The target was a helix-hairpin-helix domain-containing protein from Halobellus.

Target sequence: MTDAESDPAEQEIEGISGLGPTYNDRLAAAGIDTLGSLADSDPTDIAAAANVTENKAQDWIDRANELVREQRSTT

Starting nanobody, numbered sequentially along the chain: QVQLQESGGGLVQAGGSLRLSCAVSGIPASRAITYWYRQAPGKQRELVAIINSYSSTRYADSAKGRFTISRDNTKNTVYLQMDNLKPEDTAVYYCNAFARLRDYWGQGTQVTVSS

In silico complex, binder last:
């Protein structure tokens, strides 16, 4: 558990659609294990780490950013 | 440092058109989710349009069919084309980018639609 529980950027990436256990494990091995770390990543790096297309990687990055924005303070 | 600068506002007759520009610096606009908002005097700021990093778009009901959001990645600029403008479209229009866990806002550009 992180010490930033109220910051959605510190949440695990398991809530992202299409990002199942295998991809989660690959990204975690590359140090990408929170919404914040995924949101702040280069899609080329994510594509390489998870062995997916850059389009899929960018979709995950967009979803991570959206989730953080939605949870931080939006009405 | 990420900065957004709106331009293209002005005075226009009802039924007319304007194109707003949001020049993005400090990051590629293709790495951000970009929003257009507007705020009329005495009203809450409201969402108008969204473009994501894939150029997928969404619009508020008030904008559908009249406004088009787009991005030119070579100019690092997001646009809002506004057609068939009505007096109720009068507002300050703001671009907002969300990227790398941060919101960035422009200073706004005034659009005034006269009847």
């Amino acid at each position: 558990m992180t010490d930033a529980e109220s910051d959605p950027a510190e949440q695990e990436i398991e809530g992202i659609s299409g990002l199942g256990p295998t991809y989660n494990d690959r990204l975690a091995a590359a140090g990408i294990d929170t919404l914040g770390s995924l949101a702040d990543s280069d899609p080329t790096d994510i594509a390489a780490a998870a062995n997916v297309t850059e389009n899929k990687a960018q979709d995950w990055i967009d979803r991570a950013n959206e989730l953080v924005r939605e949870q931080r303070s939006t009405t | 440092q990420v900065q957004l600068q709106e331009s293209g506002g002005g005075l226009v007759q009802a039924g007319g058109s304007l194109r707003l520009s949001c020049a993005v610096s400090g990051i590629p606009a293709s790495r951000a989710i970009t929003y257009w908002y507007r705020q009329a005097p005495g009203k809450q700021r409201e969402l108008v349009a969204i473009i994501n990093s894939y150029s997928s778009t969404r619009y508020a009901d008030s904008a559908k069919g009249r406004f088009t959001i787009s991005r030119d990645n070579t100019k690092n600029t997001v646009y809002l084309q506004m057609d068939n403008l009505k007096p109720e479209d009068t507002a300050v229009y703001y671009c907002n980018a969300f990227a790398r866990l941060r919101d960035y806002w422009g200073q706004g550009t005034q659009v005034t639609v006269s009847s």

All structures and binding outcomes here were computed, not measured.

## Step 1: Position 54

With histidine in place of Tyr54 in the binder's CDR2, predicted affinity seemed about the same as that of the starting design. Tyrosine had rested against target Asn55 and Asp59; histidine gave up Asn55 but added a hydrogen bond to Asp59, apparently an even trade. The starting design remained the current lead.

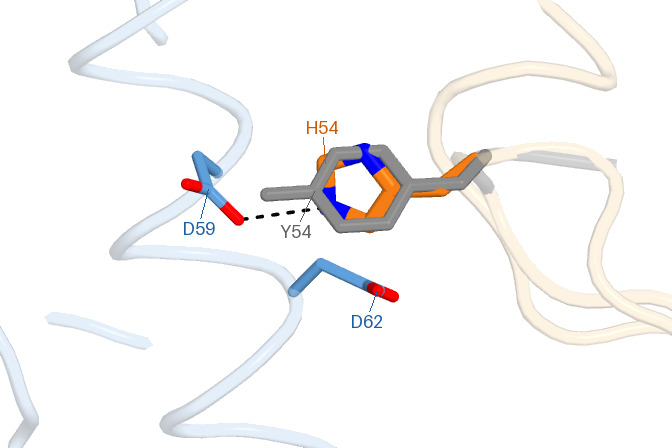
Histidine (orange) in place of Tyr54 (gray), with target Asp59 and Asp62 in blue and the old binder laid onto the new pose. The close-ups each come from a single predicted structure, whose polar contacts are dashed; the text follows the consensus of the predictions, so the two can differ.

## Step 2: Position 96

When leucine was introduced in place of Asn96 in CDR3, the verdict for predicted binding was impairment. Asparagine had hydrogen-bonded to target Arg69, which a leucine side chain cannot do. The variant could not be placed reliably, so that explanation remained tentative.

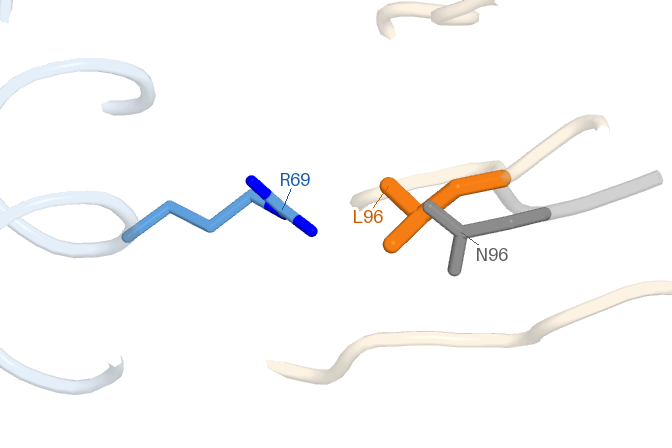
Leucine in place of Asn96, with target Arg69.

## Step 3: Position 35

The variant with serine in place of Tyr35 in CDR1 was dropped, as it was predicted to bind worse. Tyrosine had both lain against target Arg69 and hydrogen-bonded to it. Serine was probably too short, though no trustworthy pose emerged to show this.

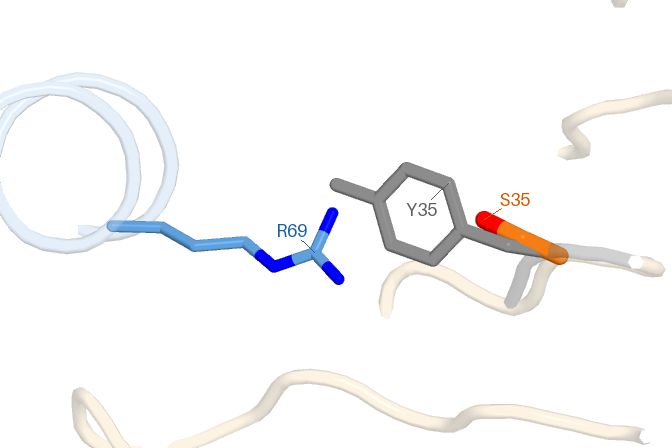
Serine in place of Tyr35, laid onto the earlier pose, with target Arg69.

## Step 4: Position 98

With leucine in place of Phe98 in CDR3, modelled affinity appeared far higher than the current lead's. Leucine kept the ring's contacts with target Asn65 and Arg69 and added Glu66. Its branched, more flexible side chain probably fitted this helical surface better. The substitution was carried forward.

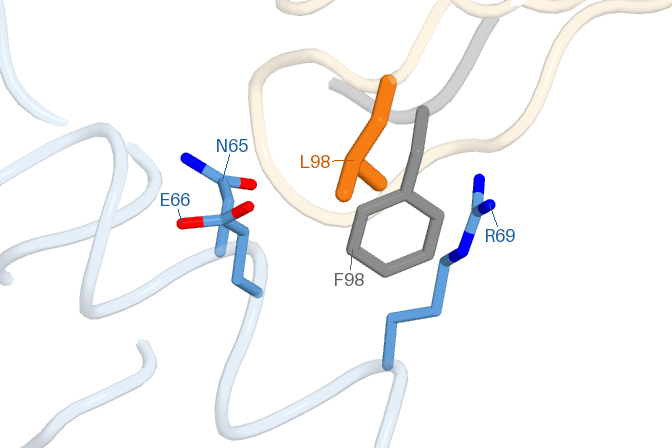
Leucine in place of Phe98, with target Asn65, Glu66 and Arg69.

## Step 5: Position 30

Once asparagine stood in place of Ser30 in CDR1, the computed verdict was improvement. Serine had only grazed target Gln58, whereas asparagine formed a backbone hydrogen bond with it, perhaps through a small shift of the loop. This variant became the current lead.

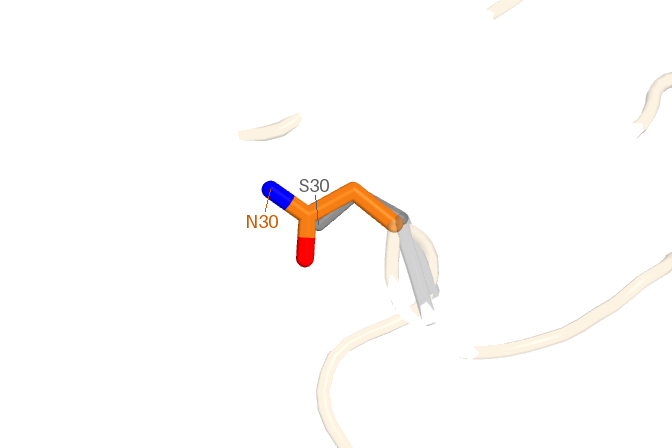
Asparagine in place of Ser30, with no target residue near enough to draw.

## Step 6: Position 101

Histidine in place of Leu101 in CDR3 was set aside, with weaker binding predicted. Leucine had nestled against target Gly36, Ala39 and Val68. Histidine exchanged Ala39 for Ala9 and hydrogen-bonded to target Asp40, while binder Arg100 lost its hold on that aspartate. A polar ring may have suited this largely nonpolar patch poorly.

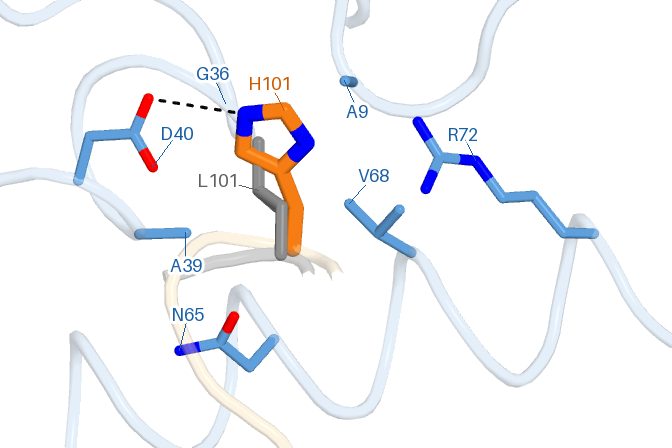
Histidine in place of Leu101, with target residues including Gly36, Ala39, Asp40 and Val68.

## Step 7: Position 98

Serine in place of Leu98 seemingly left predicted affinity far below the current lead's. Packing against target Asn65, Glu66 and Arg69 all but vanished, and binder Tyr35 lost its hydrogen bonds to Glu66 and Arg69. Serine was probably too small to fill the space.

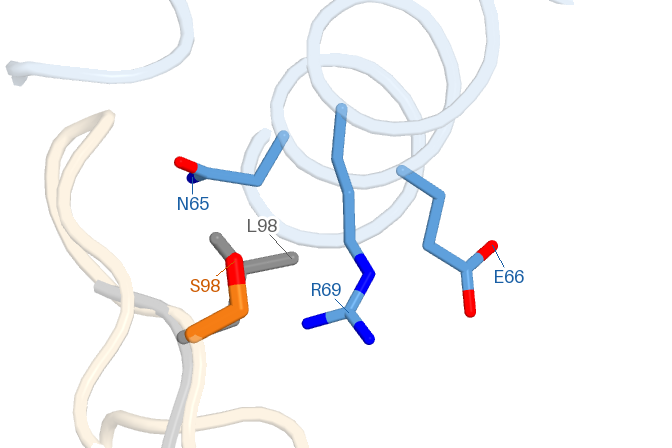
Serine in place of Leu98, with target Asn65, Glu66 and Arg69.

## Step 8: Positions 98, 100 and 103

When CDR3 received valine in place of Leu98 and serines in place of Arg100 and Asp103, the predicted result was severe impairment. Valine missed target Glu66, and the salt bridges from binder Arg100 to target Asp40 and from binder Asp103 to target Arg69 disappeared. Ser100 still hydrogen-bonded to Asp40. No single substitution could be blamed.

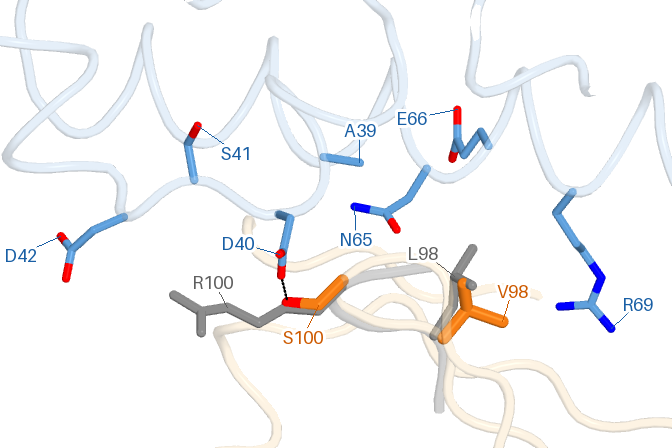
Serine in place of Arg100 and valine in place of Leu98, with target residues including Asp40, Asn65 and Arg69.

## Step 9: Positions 53, 58 and 98

The variant with glutamate in place of Ser53, histidine in place of Arg58 and proline in place of Leu98 was discarded; modelled binding was far worse. Ser53 had hydrogen-bonded to target Asp62, and Arg58 had paired with target Glu66. Charge repulsion, a lost salt bridge or a distorted CDR3 were all plausible, but there was no dependable pose to inspect.

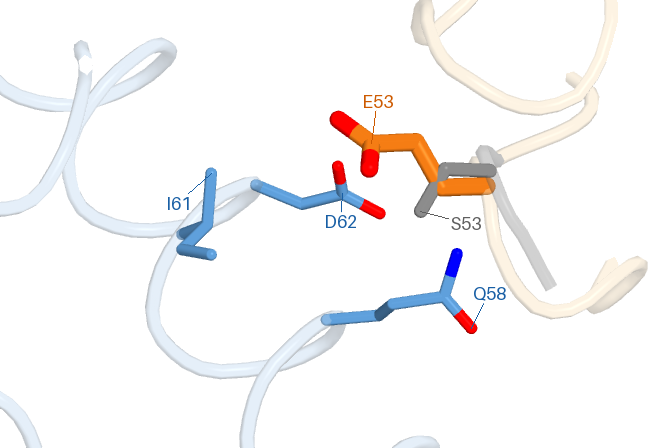
Glutamate in place of Ser53, laid onto the earlier pose, with target Gln58, Ile61 and Asp62.

## Step 10: Position 98

With histidine in place of Leu98, computed affinity looked far lower than the current lead's. Like the original phenylalanine, histidine touched target Asn65 and Arg69 but missed Glu66, and binder Tyr35 lost its bond to that glutamate. Flat rings seemed a poorer fit here.

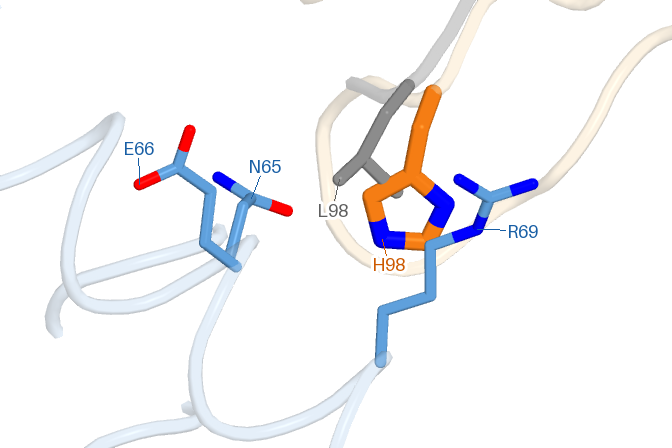
Histidine in place of Leu98, with target Asn65, Glu66 and Arg69.

## Step 11: Position 35

Introducing alanine in place of Tyr35 brought a large impairment in predicted binding. In the current lead, tyrosine hydrogen-bonded to target Glu66 and Arg69 and leaned on the arginine; alanine made no lasting contact. Together with the earlier serine, this suggested that the position needed reach and bulk.

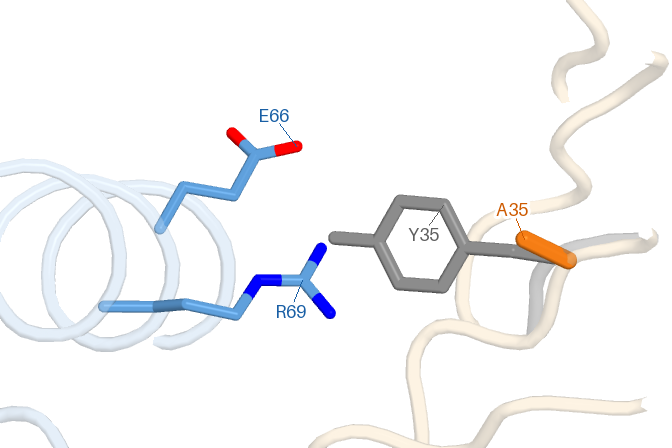
Alanine in place of Tyr35, with target Glu66 and Arg69.

## Step 12: Position 100

Glutamate in place of Arg100 was dropped, as it was expected to bind worse. The backbone hydrogen bond to target Asn65 survived, but the packing and salt bridge with target Asp40 gave way to neighbouring negative charges, which presumably repelled each other.

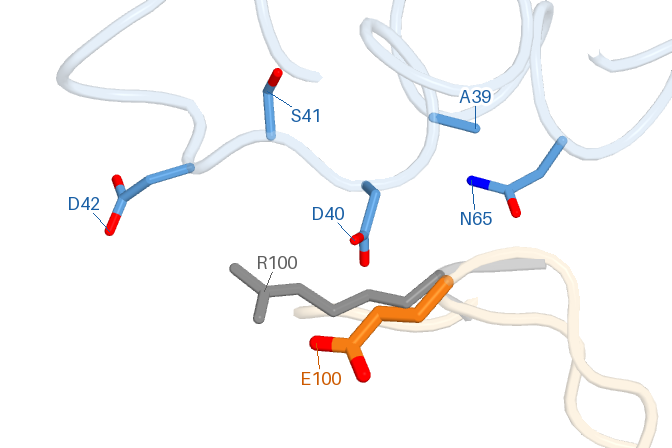
Glutamate in place of Arg100, with target residues including Asp40, Asp42 and Asn65.

## Step 13: Position 101

With glutamate in place of Leu101, modelled affinity appeared to fall far below the current lead's. Glutamate gained a salt bridge to target Arg72 but lost Ala39 and Val68 and sat close to Asp40. Repulsion and lost nonpolar packing probably outweighed the new ion pair.

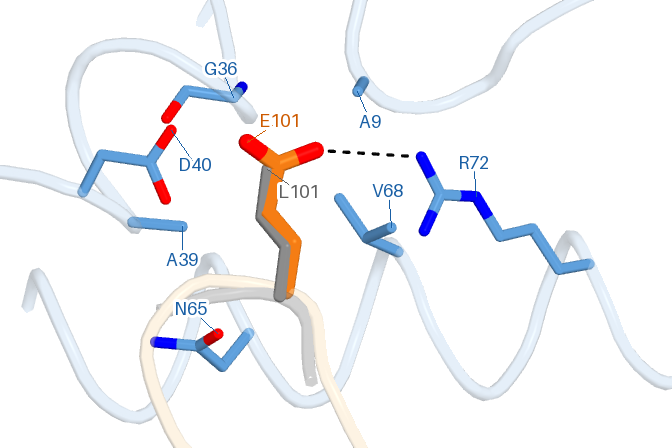
Glutamate in place of Leu101, with target residues including Ala39, Asp40, Val68 and Arg72.

## Step 14: Positions 52, 53 and 99

With tyrosine in place of Asn52, glycine in place of Ser53 and phenylalanine in place of Ala99, the verdict for predicted binding was improvement. Asn52 had scarcely reached target Asp62, whereas tyrosine lay against Asp62 and Glu66 and hydrogen-bonded to the latter. Gly53 kept a backbone hydrogen bond to Asp62, and binder Tyr54 gained one. Phe99, like alanine, only brushed target Asn65. All three entered the current lead, their separate contributions unknown.

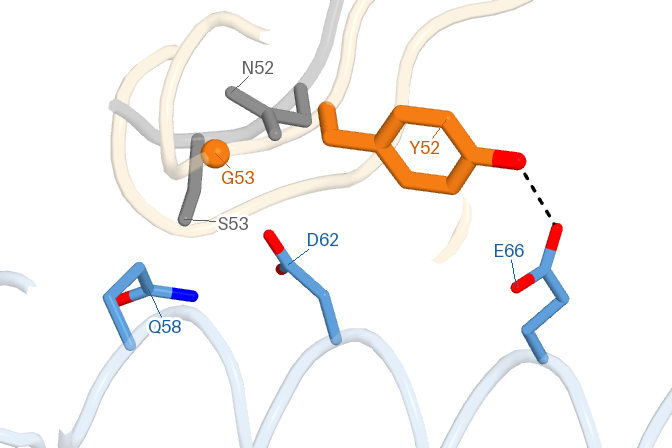
Glycine in place of Ser53 and tyrosine in place of Asn52, with target Gln58, Asp62 and Glu66.

## Step 15: Position 98

Arginine in place of Leu98 was rejected, with weaker binding predicted. It preserved packing against target Asn65 and Arg69 and hydrogen-bonded to the Asn65 backbone, but brought positive charge near target Arg72. Binder Arg100 also lost its backbone bond to Asn65. Either change might have contributed.

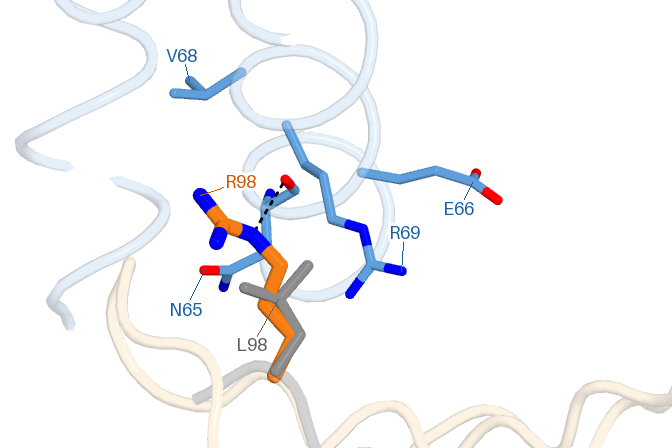
Arginine in place of Leu98, with target Asn65, Glu66, Val68 and Arg69.

## Step 16: Position 103

Glutamate in place of Asp103 seemingly left computed affinity about level with the current lead's. The longer acid retained the salt bridge to target Arg69 and added packing against it, suggesting that either length served. Aspartate stayed.

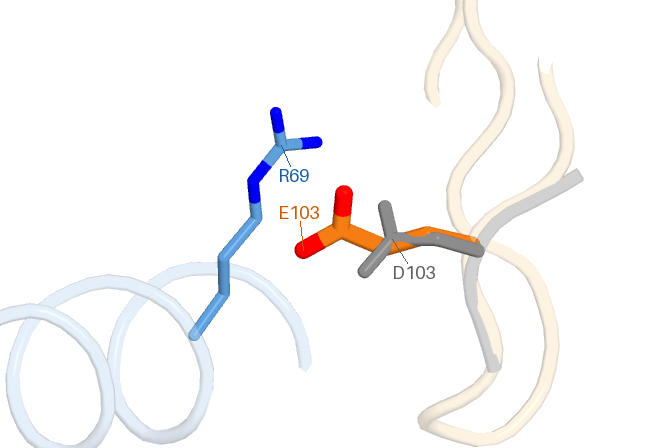
Glutamate in place of Asp103, with target Arg69.

## Step 17: Position 99

When proline was put in place of Phe99, the modelled verdict was severe impairment. Both residues merely skimmed target Asn65, so their own contacts did not explain it. Proline may have strained CDR3; elsewhere, binder Arg58 came near the like-charged target Arg63.

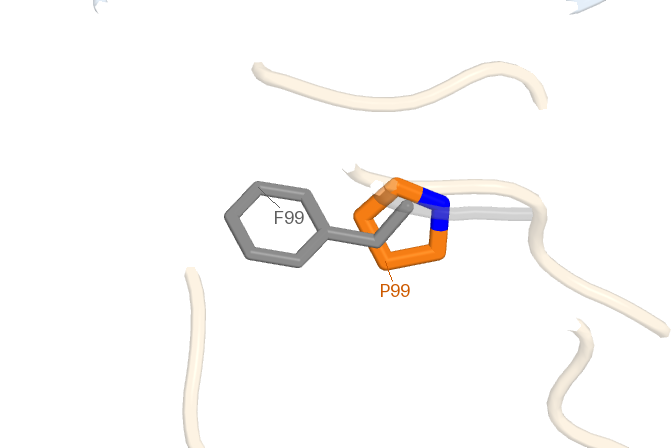
Proline in place of Phe99, with no target residue near enough to draw.

## Step 18: Position 31

Tyrosine in place of Arg31 in CDR1 gave no real gain or loss in predicted binding, and the current lead stood. Contact with target Pro43 and the backbone bond to Gln58 persisted. The salt bridge to target Asp42 went, as did binder Arg100's to Asp40, so neither appeared essential.

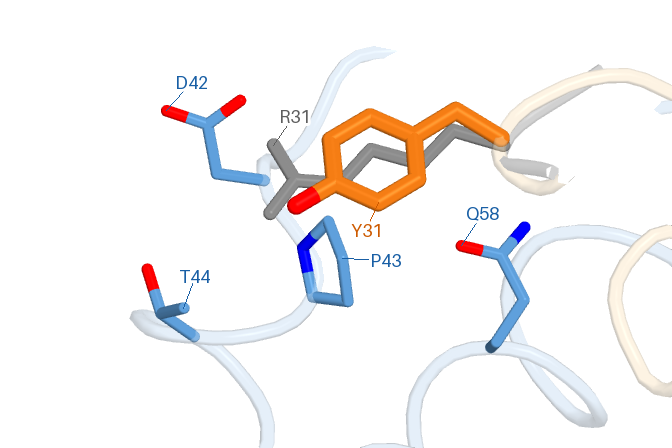
Tyrosine in place of Arg31, with target Asp42, Pro43, Thr44 and Gln58.

## Step 19: Positions 31, 54 and 100

With tyrosine in place of Arg31, leucine in place of Tyr54 and phenylalanine in place of Arg100, predicted affinity seemed far lower than the current lead's. Position 54 shifted from target Asp59 and Asp62 to Asn55 and Gln58. Phe100 touched target Asp40 and Ser41 but lacked the salt bridge and the backbone bond to Asn65. Since Tyr31 alone had been tolerated, the cost probably lay in the other substitutions or the combination.

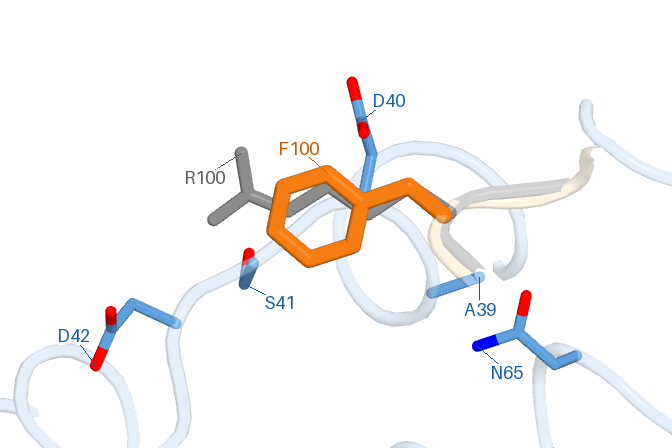
Phenylalanine in place of Arg100, with target residues including Asp40, Ser41 and Asn65.

## What the predictions favored

The best design came from step 14. It carried the new residues Asn30, Tyr52, Gly53, Leu98 and Phe99, and was predicted to bind far better than the starting nanobody.

Final sequence: QVQLQESGGGLVQAGGSLRLSCAVSGIPANRAITYWYRQAPGKQRELVAIIYGYSSTRYADSAKGRFTISRDNTKNTVYLQMDNLKPEDTAVYYCNALFRLRDYWGQGTQVTVSS

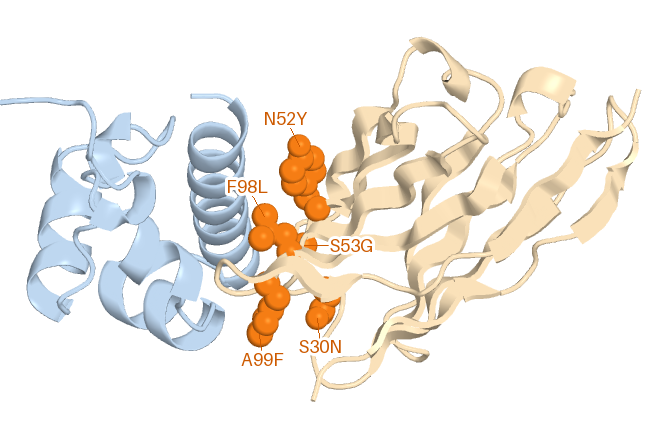
The final complex, with the target pale blue, the binder pale orange and side chains that differ from the start as orange spheres.

The predictions favored a binder that gripped the target's helical face from Gln58 to Arg69. Target Arg69 was surrounded by binder Tyr35, Tyr37, Asn96, Leu98 and an acid of either length at 103. Leucine was preferred both at 98, against target Asn65 and Arg69, and at 101, against target Ala39 and Val68. Arginine suited position 100, beside target Asp40. Binder Asn30 helped when introduced, and Tyr52, Gly53 and Phe99 helped as a group, with CDR2 settling against target Asp62 and Glu66. Positions 31 and 54 separately tolerated tyrosine and histidine, respectively.

The predictions disfavored small residues at binder position 35, leucine at 96, rings, serine or arginine at 98, proline at 99, histidine at 101, and negative charge at 100 or 101, next to target Asp40.